A glycine, the only amino acid without a side chain, sits on a helix of the flagellar protein FliS, leaving room for a partner to come close to the backbone. FliS is our target, and our binder is a nanobody of 112 residues.

The target: MSFAHNQAMSAYRTAAAQVPPNVAVVKLYDLAIRSIRLAIVSLGEGKVEDTYIAVNKACQVLRGLTSNLRFSPDNDMADTLKSTYVANMIALHTAFGKPDAARRYAQIAEGLLELRNAWADIAGMPRAKSLLQRSTSNAVRTPL

The starting nanobody: EVQLVESGGGLVQAGGSLRLSCVASGIDIESLWLAWYRQPPGNERDWVATIVGEEIRYADSVKGRFTVSRDNAKNTLYLQMNSLEPEDTATYYCWDIVRNIWGQGTLVTVSS

The two are predicted to dock like this:
């Protein structure tokens, strides 16, 4: 079970006591994830400036998510989410220009996707499928 | 580990067509973030097309002439190249963007 899954389960546990959840939060996650995916695509096309713009957009969305958190004395969900968003913004910035940037962006996007899907369950929205990091061990070992 | 093997290159007359294949092993091809690149003789690699999930993007120089498709059952990515021009002469590569894994390349020569 990944660290992002553990964080998602913690946020989910607290939010499950609330009225139907905020569709806008899921849409903001989708925007952040789409921006990171665009960074990977732009990097793959050799478009360095577009990569930077996409990374910056993802960070802006994460800052927006952070600024809309509601903190409570008996609820550590907001503190946990803030730490997660800040860590993801740092990870995005640190990866830019590195040889393994695309792999790092993909990992960040998958972690955010786990959180997004936890919110989507609460909001009654469909879960989004991962197109990253899927392994099919049986296909791997097919000799040619 | 992920491996990519291109094939289908060869000599073709200008105006002709050719289909390249990229066979993936080690992972389902639909999970990969893939690009076609080409390296003309004596030049750097140029981006040709990208496929991620159902989204496909093309370089301006090949739009309308080249088509990317994927056969998940055969774990194969295709590049259909129509209306070929001598300027399309290059070694063509498929690339796993996320893992930074390249195929060995397949040579396409378009004669005038």
């Amino acid at each position: 079970m990944s660290f992002a899954h553990n964080q998602a389960m913690s946020a989910y546990r607290t939010a499950a006591a609330q009225v139907p959840p905020n569709v806008a939060v899921v849409k903001l996650y989708d925007l952040a994830i789409r921006s990171i995916r665009l960074a990977i695509v732009s990097l793959g096309e050799g478009k360095v400036e577009d990569t930077y713009i996409a990374v910056n957009k993802a960070c802006q969305v994460l800052r927006g998510l952070t600024s809309n958190l509601r903190f409570s004395p008996d609820n550590d969900m907001a503190d946990t989410l803030k730490s997660t968003y800040v860590a993801n913004m740092i990870a995005l910035h640190t990866a830019f220009g590195k040889p393994d940037a695309a792999r790092r962006y993909a990992q960040i996007a998958e972690g955010l996707l786990e959180l997004r899907n936890a919110w989507a369950d609460i909001a009654g929205m469909p879960r989004a499928k991962s197109l990253l990091q899927r392994s099919t061990s049986n296909a791997v070992r097919t000799p040619l | 580990e992920v491996q990519l093997v291109e094939s289908g290159g060869g000599l073709v007359q200008a105006g002709g067509s050719l289909r390249l294949s990229c066979v993936a092993s080690g992972i389902d091809i639909e999970s990969l973030w893939l690009a076609w690149y080409r390296q003309p003789p004596g030049n750097e690699r140029d981006w040709v097309a990208t496929i991620v999930g159902e989204e496909i993007r093309y370089a301006d120089s090949v739009k309308g002439r080249f088509t990317v498709s994927r056969d998940n059952a055969k774990n194969t990515l295709y590049l259909q190249m129509n209306s070929l021009e001598p300027e399309d002469t290059a070694t063509y590569y498929c690339w796993d963007i996320v893992r930074n894994i390249w195929g060995q390349g397949t040579l396409v020569t378009v004669s005038s």

Every structure and every verdict on binding here comes from computation, not experiment. Residues are numbered sequentially along each chain, without an antibody numbering scheme.

That glycine is the target's Gly44. The binder's Tyr37, Trp95 and Ile97 gather around it, while its Trp33 lies against the same helix and its Arg57 forms a salt bridge with the target's Glu45. Each round changes the binder and compares the result with the reference, the best design so far.

Problem: Is the Val98 to Glu variant predicted to bind the target more strongly?

Solution: No, it appears to bind far more weakly. Val98, in CDR3, rests against the target's Arg103 and Ala106. An acid might seem a natural partner for that arginine, but the variant finds no reliable placement on FliS. The spot probably suits a nonpolar side chain better than a charge.

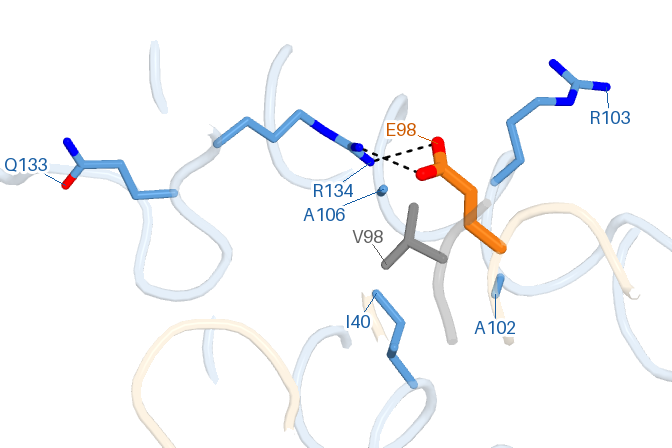
Val98 to Glu near the target's Arg103 and Ala106, with the old side chain gray, the new one orange and target residues blue. The close-ups each come from a single predicted structure, whose polar contacts are dashed; the discussion ignores those that don't recur across predictions.

Problem: Judge the variant with Asp28 to Lys and Trp33 to Phe: does predicted binding drop?

Solution: Yes, it drops steeply. In CDR1, position 28 moves from the target's Thr136 to Arg134, putting a positive side chain against another. Phe33 keeps tryptophan's contacts with the target's Arg37, Ile40 and Val41, and trades Leu132 for Leu131. Repulsion may contribute, but this round cannot separate the changes.

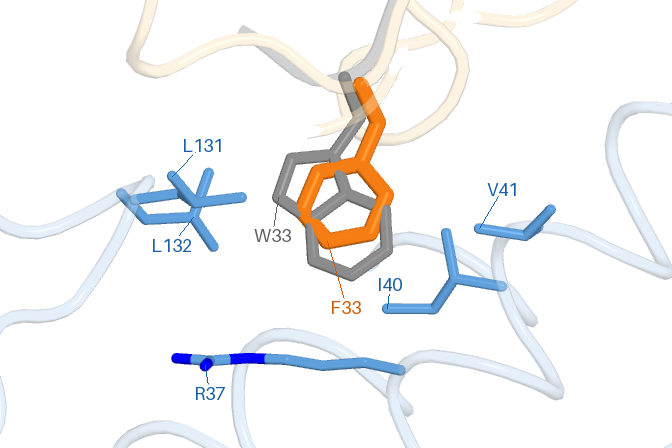
Trp33 to Phe beside the target's Arg37, Ile40, Val41, Leu131 and Leu132.

Problem: With Val52 to Met and Gly53 to Asp, is the binder expected to keep, gain or lose binding?

Solution: It is likely to gain. These CDR2 positions previously just grazed the target. Met52 now lies across the target's Arg37, Ile40 and Val41, with a backbone hydrogen bond to Arg37, and Asp53 forms a salt bridge with that arginine. The binder shifts, and its Trp33 leaves Arg37 and Val41. Longer reach and a complementary charge could both help. The pair is carried into the new reference.

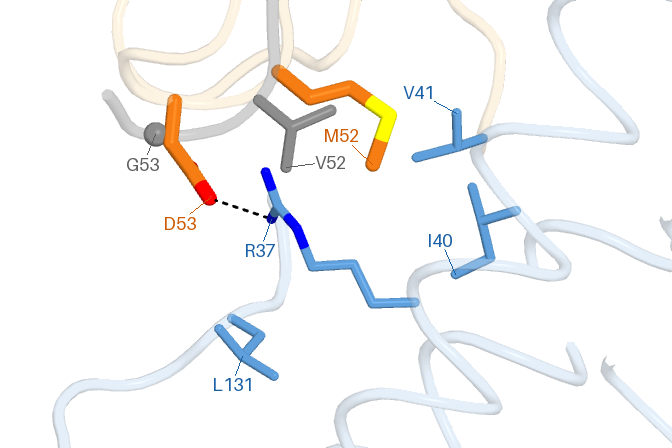
Val52 to Met and Gly53 to Asp with the target's Arg37, Ile40 and Val41.

Problem: If Glu55 became Tyr and Asn100 became Ala, would you predict a stronger or weaker binder?

Solution: Much weaker. In the reference, Glu55 in CDR2 also pairs with the target's Arg37, and Asn100 in CDR3 hydrogen bonds to the backbone of the target's Pro99. Tyrosine lacks the charge and alanine the polar group, and no convincing complex emerges. Either loss could be responsible.

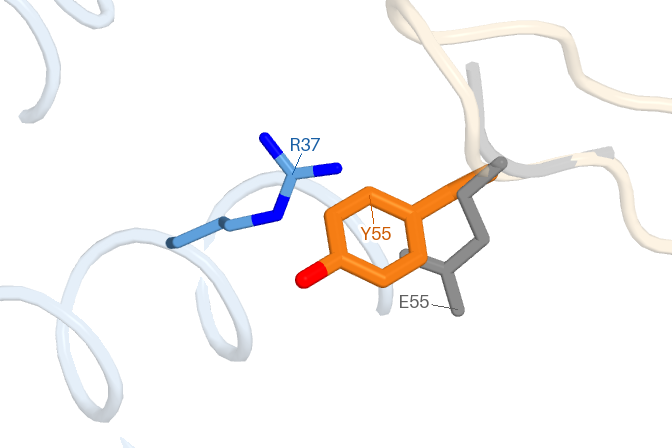
Glu55 to Tyr near the target's Arg37, with the variant laid onto the earlier design's pose.

Problem: Is the variant with Ile97 to Phe and Arg99 to Ser predicted to bind more strongly?

Solution: No, it appears much weaker. In CDR3, Phe97 extends isoleucine's contact with the target's Gly44 to Ile40 and Leu43, while Ser99 gives up arginine's light touch on the target's Gln133 to Ser135 stretch. The binder shifts, perhaps to accommodate the ring. Extra contact alone does not guarantee a better prediction.

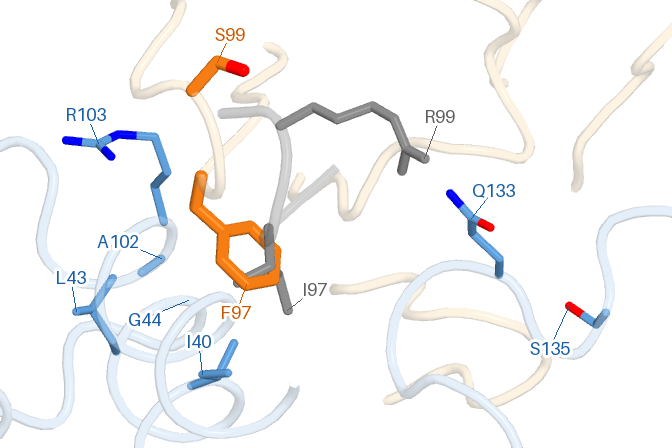
Ile97 to Phe and Arg99 to Ser with the target's Ile40, Leu43, Gly44, Gln133 and Ser135.

Problem: Judge Arg57 to Asn: does modelled binding drop?

Solution: Yes, it drops. Arg57, in CDR2, leans on the target's Val41 and pairs with Glu45, despite the like charge of the target's Lys47 nearby. Asparagine manages a hydrogen bond to Glu45 but loses the salt bridge and the Val41 contact. Arginine's length and charge seem to outweigh any repulsion.

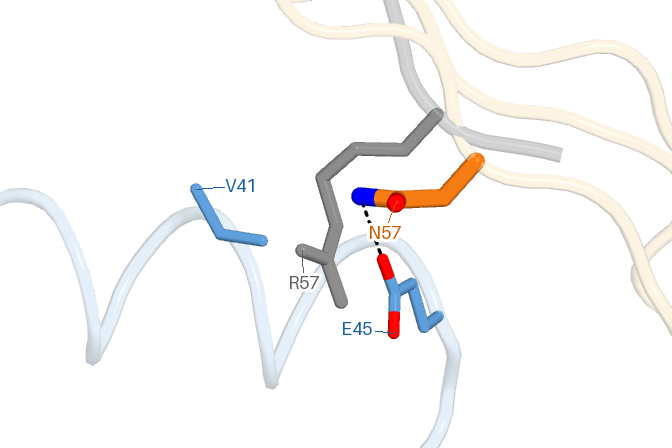
Arg57 to Asn beside the target's Val41 and Glu45.

Problem: Should we expect Ser31 to Gly with Asp96 to Lys to keep, gain or lose binding?

Solution: It is likely to lose a great deal. Ser31, in CDR1, only brushes the target's Gln133, and glycine loses even that. Position 96, in CDR3, has no lasting target contact either way. Yet the binder shifts, and its Met52 leaves the target's Ile40. Altered loop shape is a possibility, since direct contacts explain little.

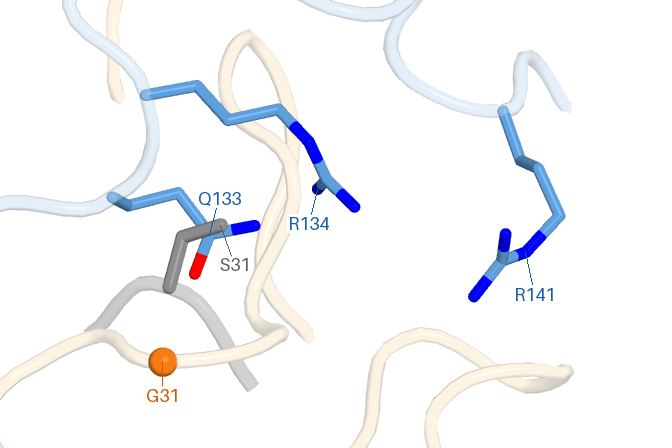
Ser31 to Gly near the target's Gln133 and Arg134.

Problem: If Arg57 were changed to Ile, would the predicted binder be stronger or weaker?

Solution: Far weaker, with no dependable binding position. Isoleucine might suit the target's Val41, but it offers nothing to Glu45. Asparagine could at least hydrogen bond there, so the steeper fall suggests that this acid needs a polar partner.

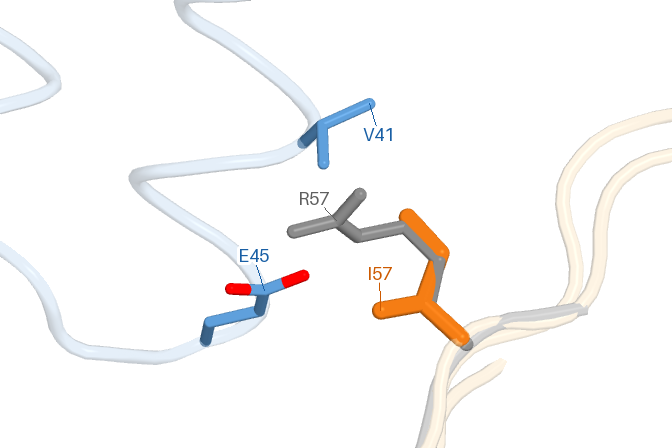
Arg57 to Ile near the target's Val41 and Glu45, with the variant laid onto the earlier design's pose.

Problem: Is the Leu32 to Phe variant predicted to bind more strongly?

Solution: No, it appears to bind more weakly. Neither side chain at this CDR1 position stays in touch with FliS, though the binder shifts and its Trp33 regains the target's Arg37. The contacts do not account for the loss.

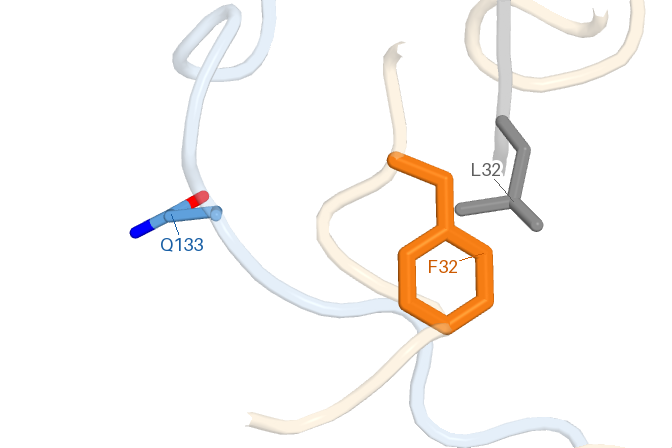
Leu32 to Phe near the target's Gln133.

Problem: Judge Ile27 to Thr: does computed binding drop?

Solution: No, it holds steady. In the reference, Ile27 of CDR1 has no persistent target contact, and threonine only skims the target's Thr136. This edge position seems to tolerate a smaller, polar residue. The reference keeps Ile27.

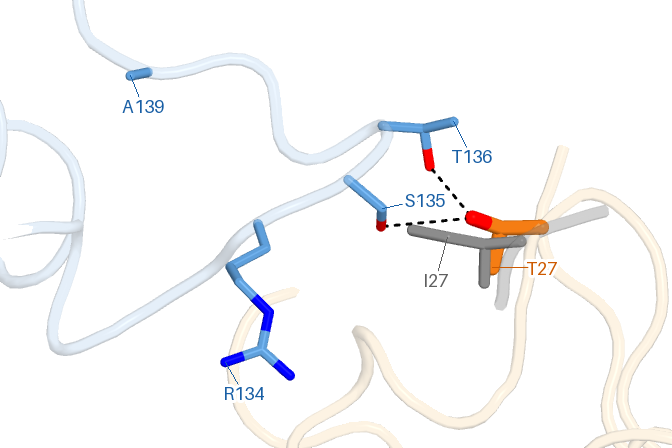
Ile27 to Thr near the target's Arg134, Ser135 and Thr136.

Problem: Is Val98 to Asp expected to keep, gain or lose binding?

Solution: It is likely to lose heavily. Valine's contacts with the target's Arg103 and Ala106 disappear, and the binder adopts a different pose, where Asp98 pairs with the target's Arg37 and touches Leu131. That salt bridge does not rescue it. Both acids have now fared badly here, strengthening the case for a nonpolar residue.

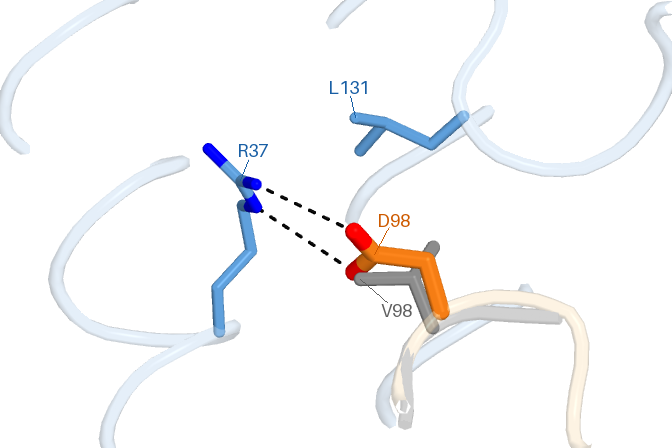
Val98 to Asp with the target's Arg37 and Leu131, the old binder laid onto the new pose.

Problem: If Trp33 to Phe were made alone, would you predict a stronger or weaker binder?

Solution: Stronger. Trp33 touches the target's Ile40 and Leu131, whereas the smaller ring settles on Arg37, Ile40 and Val41. As the binder shifts, its Glu30 pairs with the target's Lys129, and its Thr50 meets Val41 and hydrogen bonds to Glu45. The apparently better fit costs some contacts, including the bridge from the binder's Glu55 to the target's Arg37.

Phe33 joins the reference. Its poor showing in round two may reflect the accompanying Lys28 or the earlier CDR2.

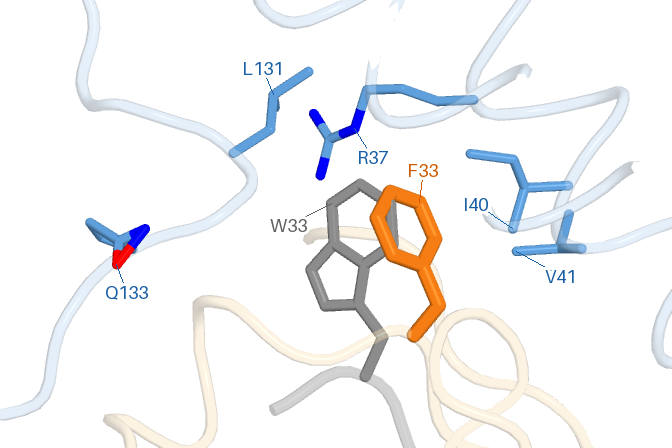
Trp33 to Phe with the target's Arg37, Ile40, Val41 and Leu131.

Problem: Is the variant with Asp28 to Glu and Arg57 to Tyr predicted to bind more strongly?

Solution: No, it appears far weaker and has no credible docked position. Asp28 only grazes the target's Ser135, while Arg57 hydrogen bonds to the target's Ser42 and pairs with Glu45. Earlier rounds make the lost arginine the likelier cause, though Glu28 is not tested alone.

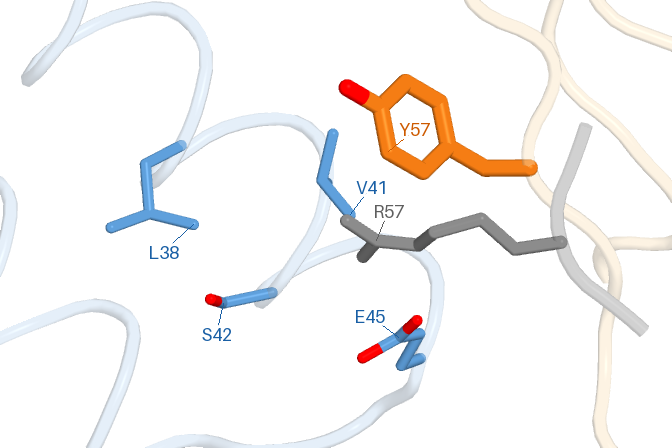
Arg57 to Tyr near the target's Val41, Ser42 and Glu45.

Problem: Judge Met52 to Leu with Tyr58 to Leu: does predicted binding drop?

Solution: No, it climbs. Leu52 covers the same target residues as methionine: Arg37, Leu38 and Val41. Position 58, also in CDR2, makes no lasting target contact before or after, but the neighboring Arg57 now rests against the target's Val41 and Glu45. That snugger seating may explain the gain, though neither change can claim it alone. Both enter the reference.

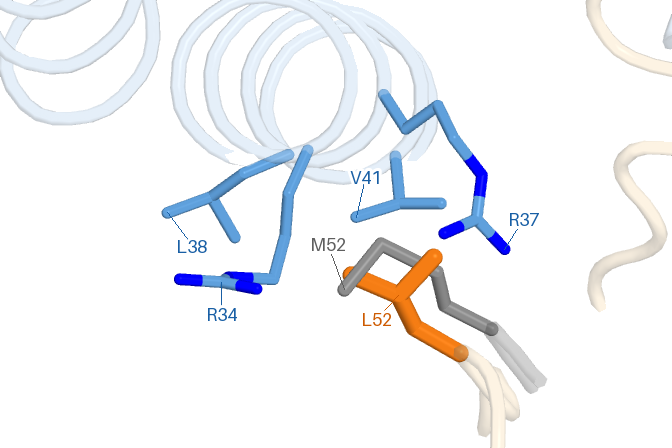
Met52 to Leu against the target's Arg37, Leu38 and Val41.

Problem: Would Glu30 to Arg with Leu52 to Met be expected to keep, gain or lose binding?

Solution: It is likely to keep it. Arg30, in CDR1, gives up the salt bridge with the target's Lys129 and sits against the like-charged Arg134. Met52 retains leucine's contacts and adds the target's Arg34, while the binder's Ser31 and Arg99 gain hydrogen bonds to the backbone of a target loop. Gains and losses may cancel, and the reference stands.

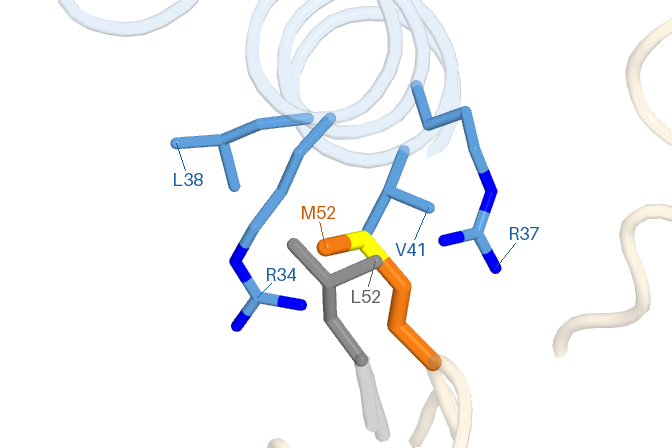
Leu52 to Met with the target's Arg34, Arg37, Leu38 and Val41.

Problem: If Leu52 went back to Val, would you predict a stronger or weaker binder?

Solution: Weaker. Valine still touches the target's Val41 but no longer reaches Arg37 or Leu38. Made alone, this change supports the idea that position 52 needs a longer nonpolar side chain.

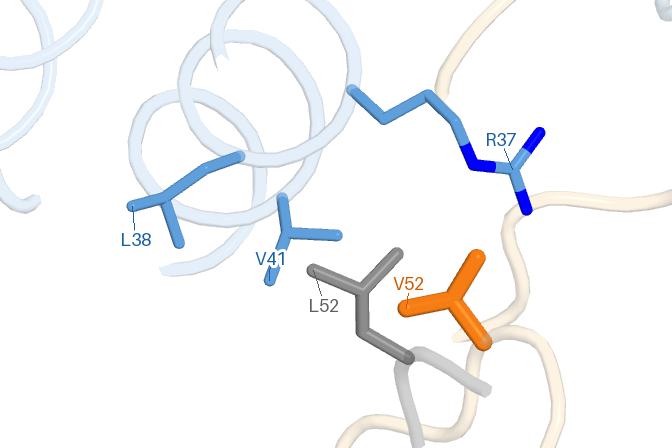
Leu52 to Val beside the target's Arg37, Leu38 and Val41.

The best design overall comes from round fourteen and carries Trp33 to Phe, Val52 to Leu, Gly53 to Asp and Tyr58 to Leu. It is predicted to bind far better than the start, with a confidently modelled interface.

Its sequence: EVQLVESGGGLVQAGGSLRLSCVASGIDIESLFLAWYRQPPGNERDWVATILDEEIRLADSVKGRFTVSRDNAKNTLYLQMNSLEPEDTATYYCWDIVRNIWGQGTLVTVSS

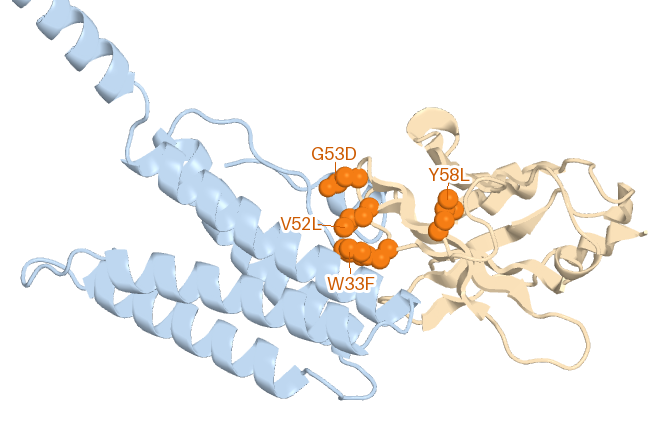
The whole final complex, with the target pale blue, the binder pale orange and side chains that differ from the start as orange spheres.

So what does FliS want? The predictions favor nonpolar cover over its helix from Arg37 to Val41, supplied by phenylalanine at binder position 33 and leucine, or perhaps methionine, at 52. They favor complementary charges on either side: the binder's Asp53 at the target's Arg37, and its Arg57, helped by Thr50, at the target's Glu45. The binder's Tyr37, Trp95 and Ile97 stay around the target's Gly44, and its small, nonpolar Val98 rests on the target's Ile40 and Ala106. Binder positions 27 and 30 seem more forgiving.

The predictions argue against an acid at binder position 98, shortening 52 to valine, or replacing Arg57 with an uncharged residue. They also counsel care with loop positions such as 32, where a bulkier side chain can weaken modelled binding without steadily touching the target.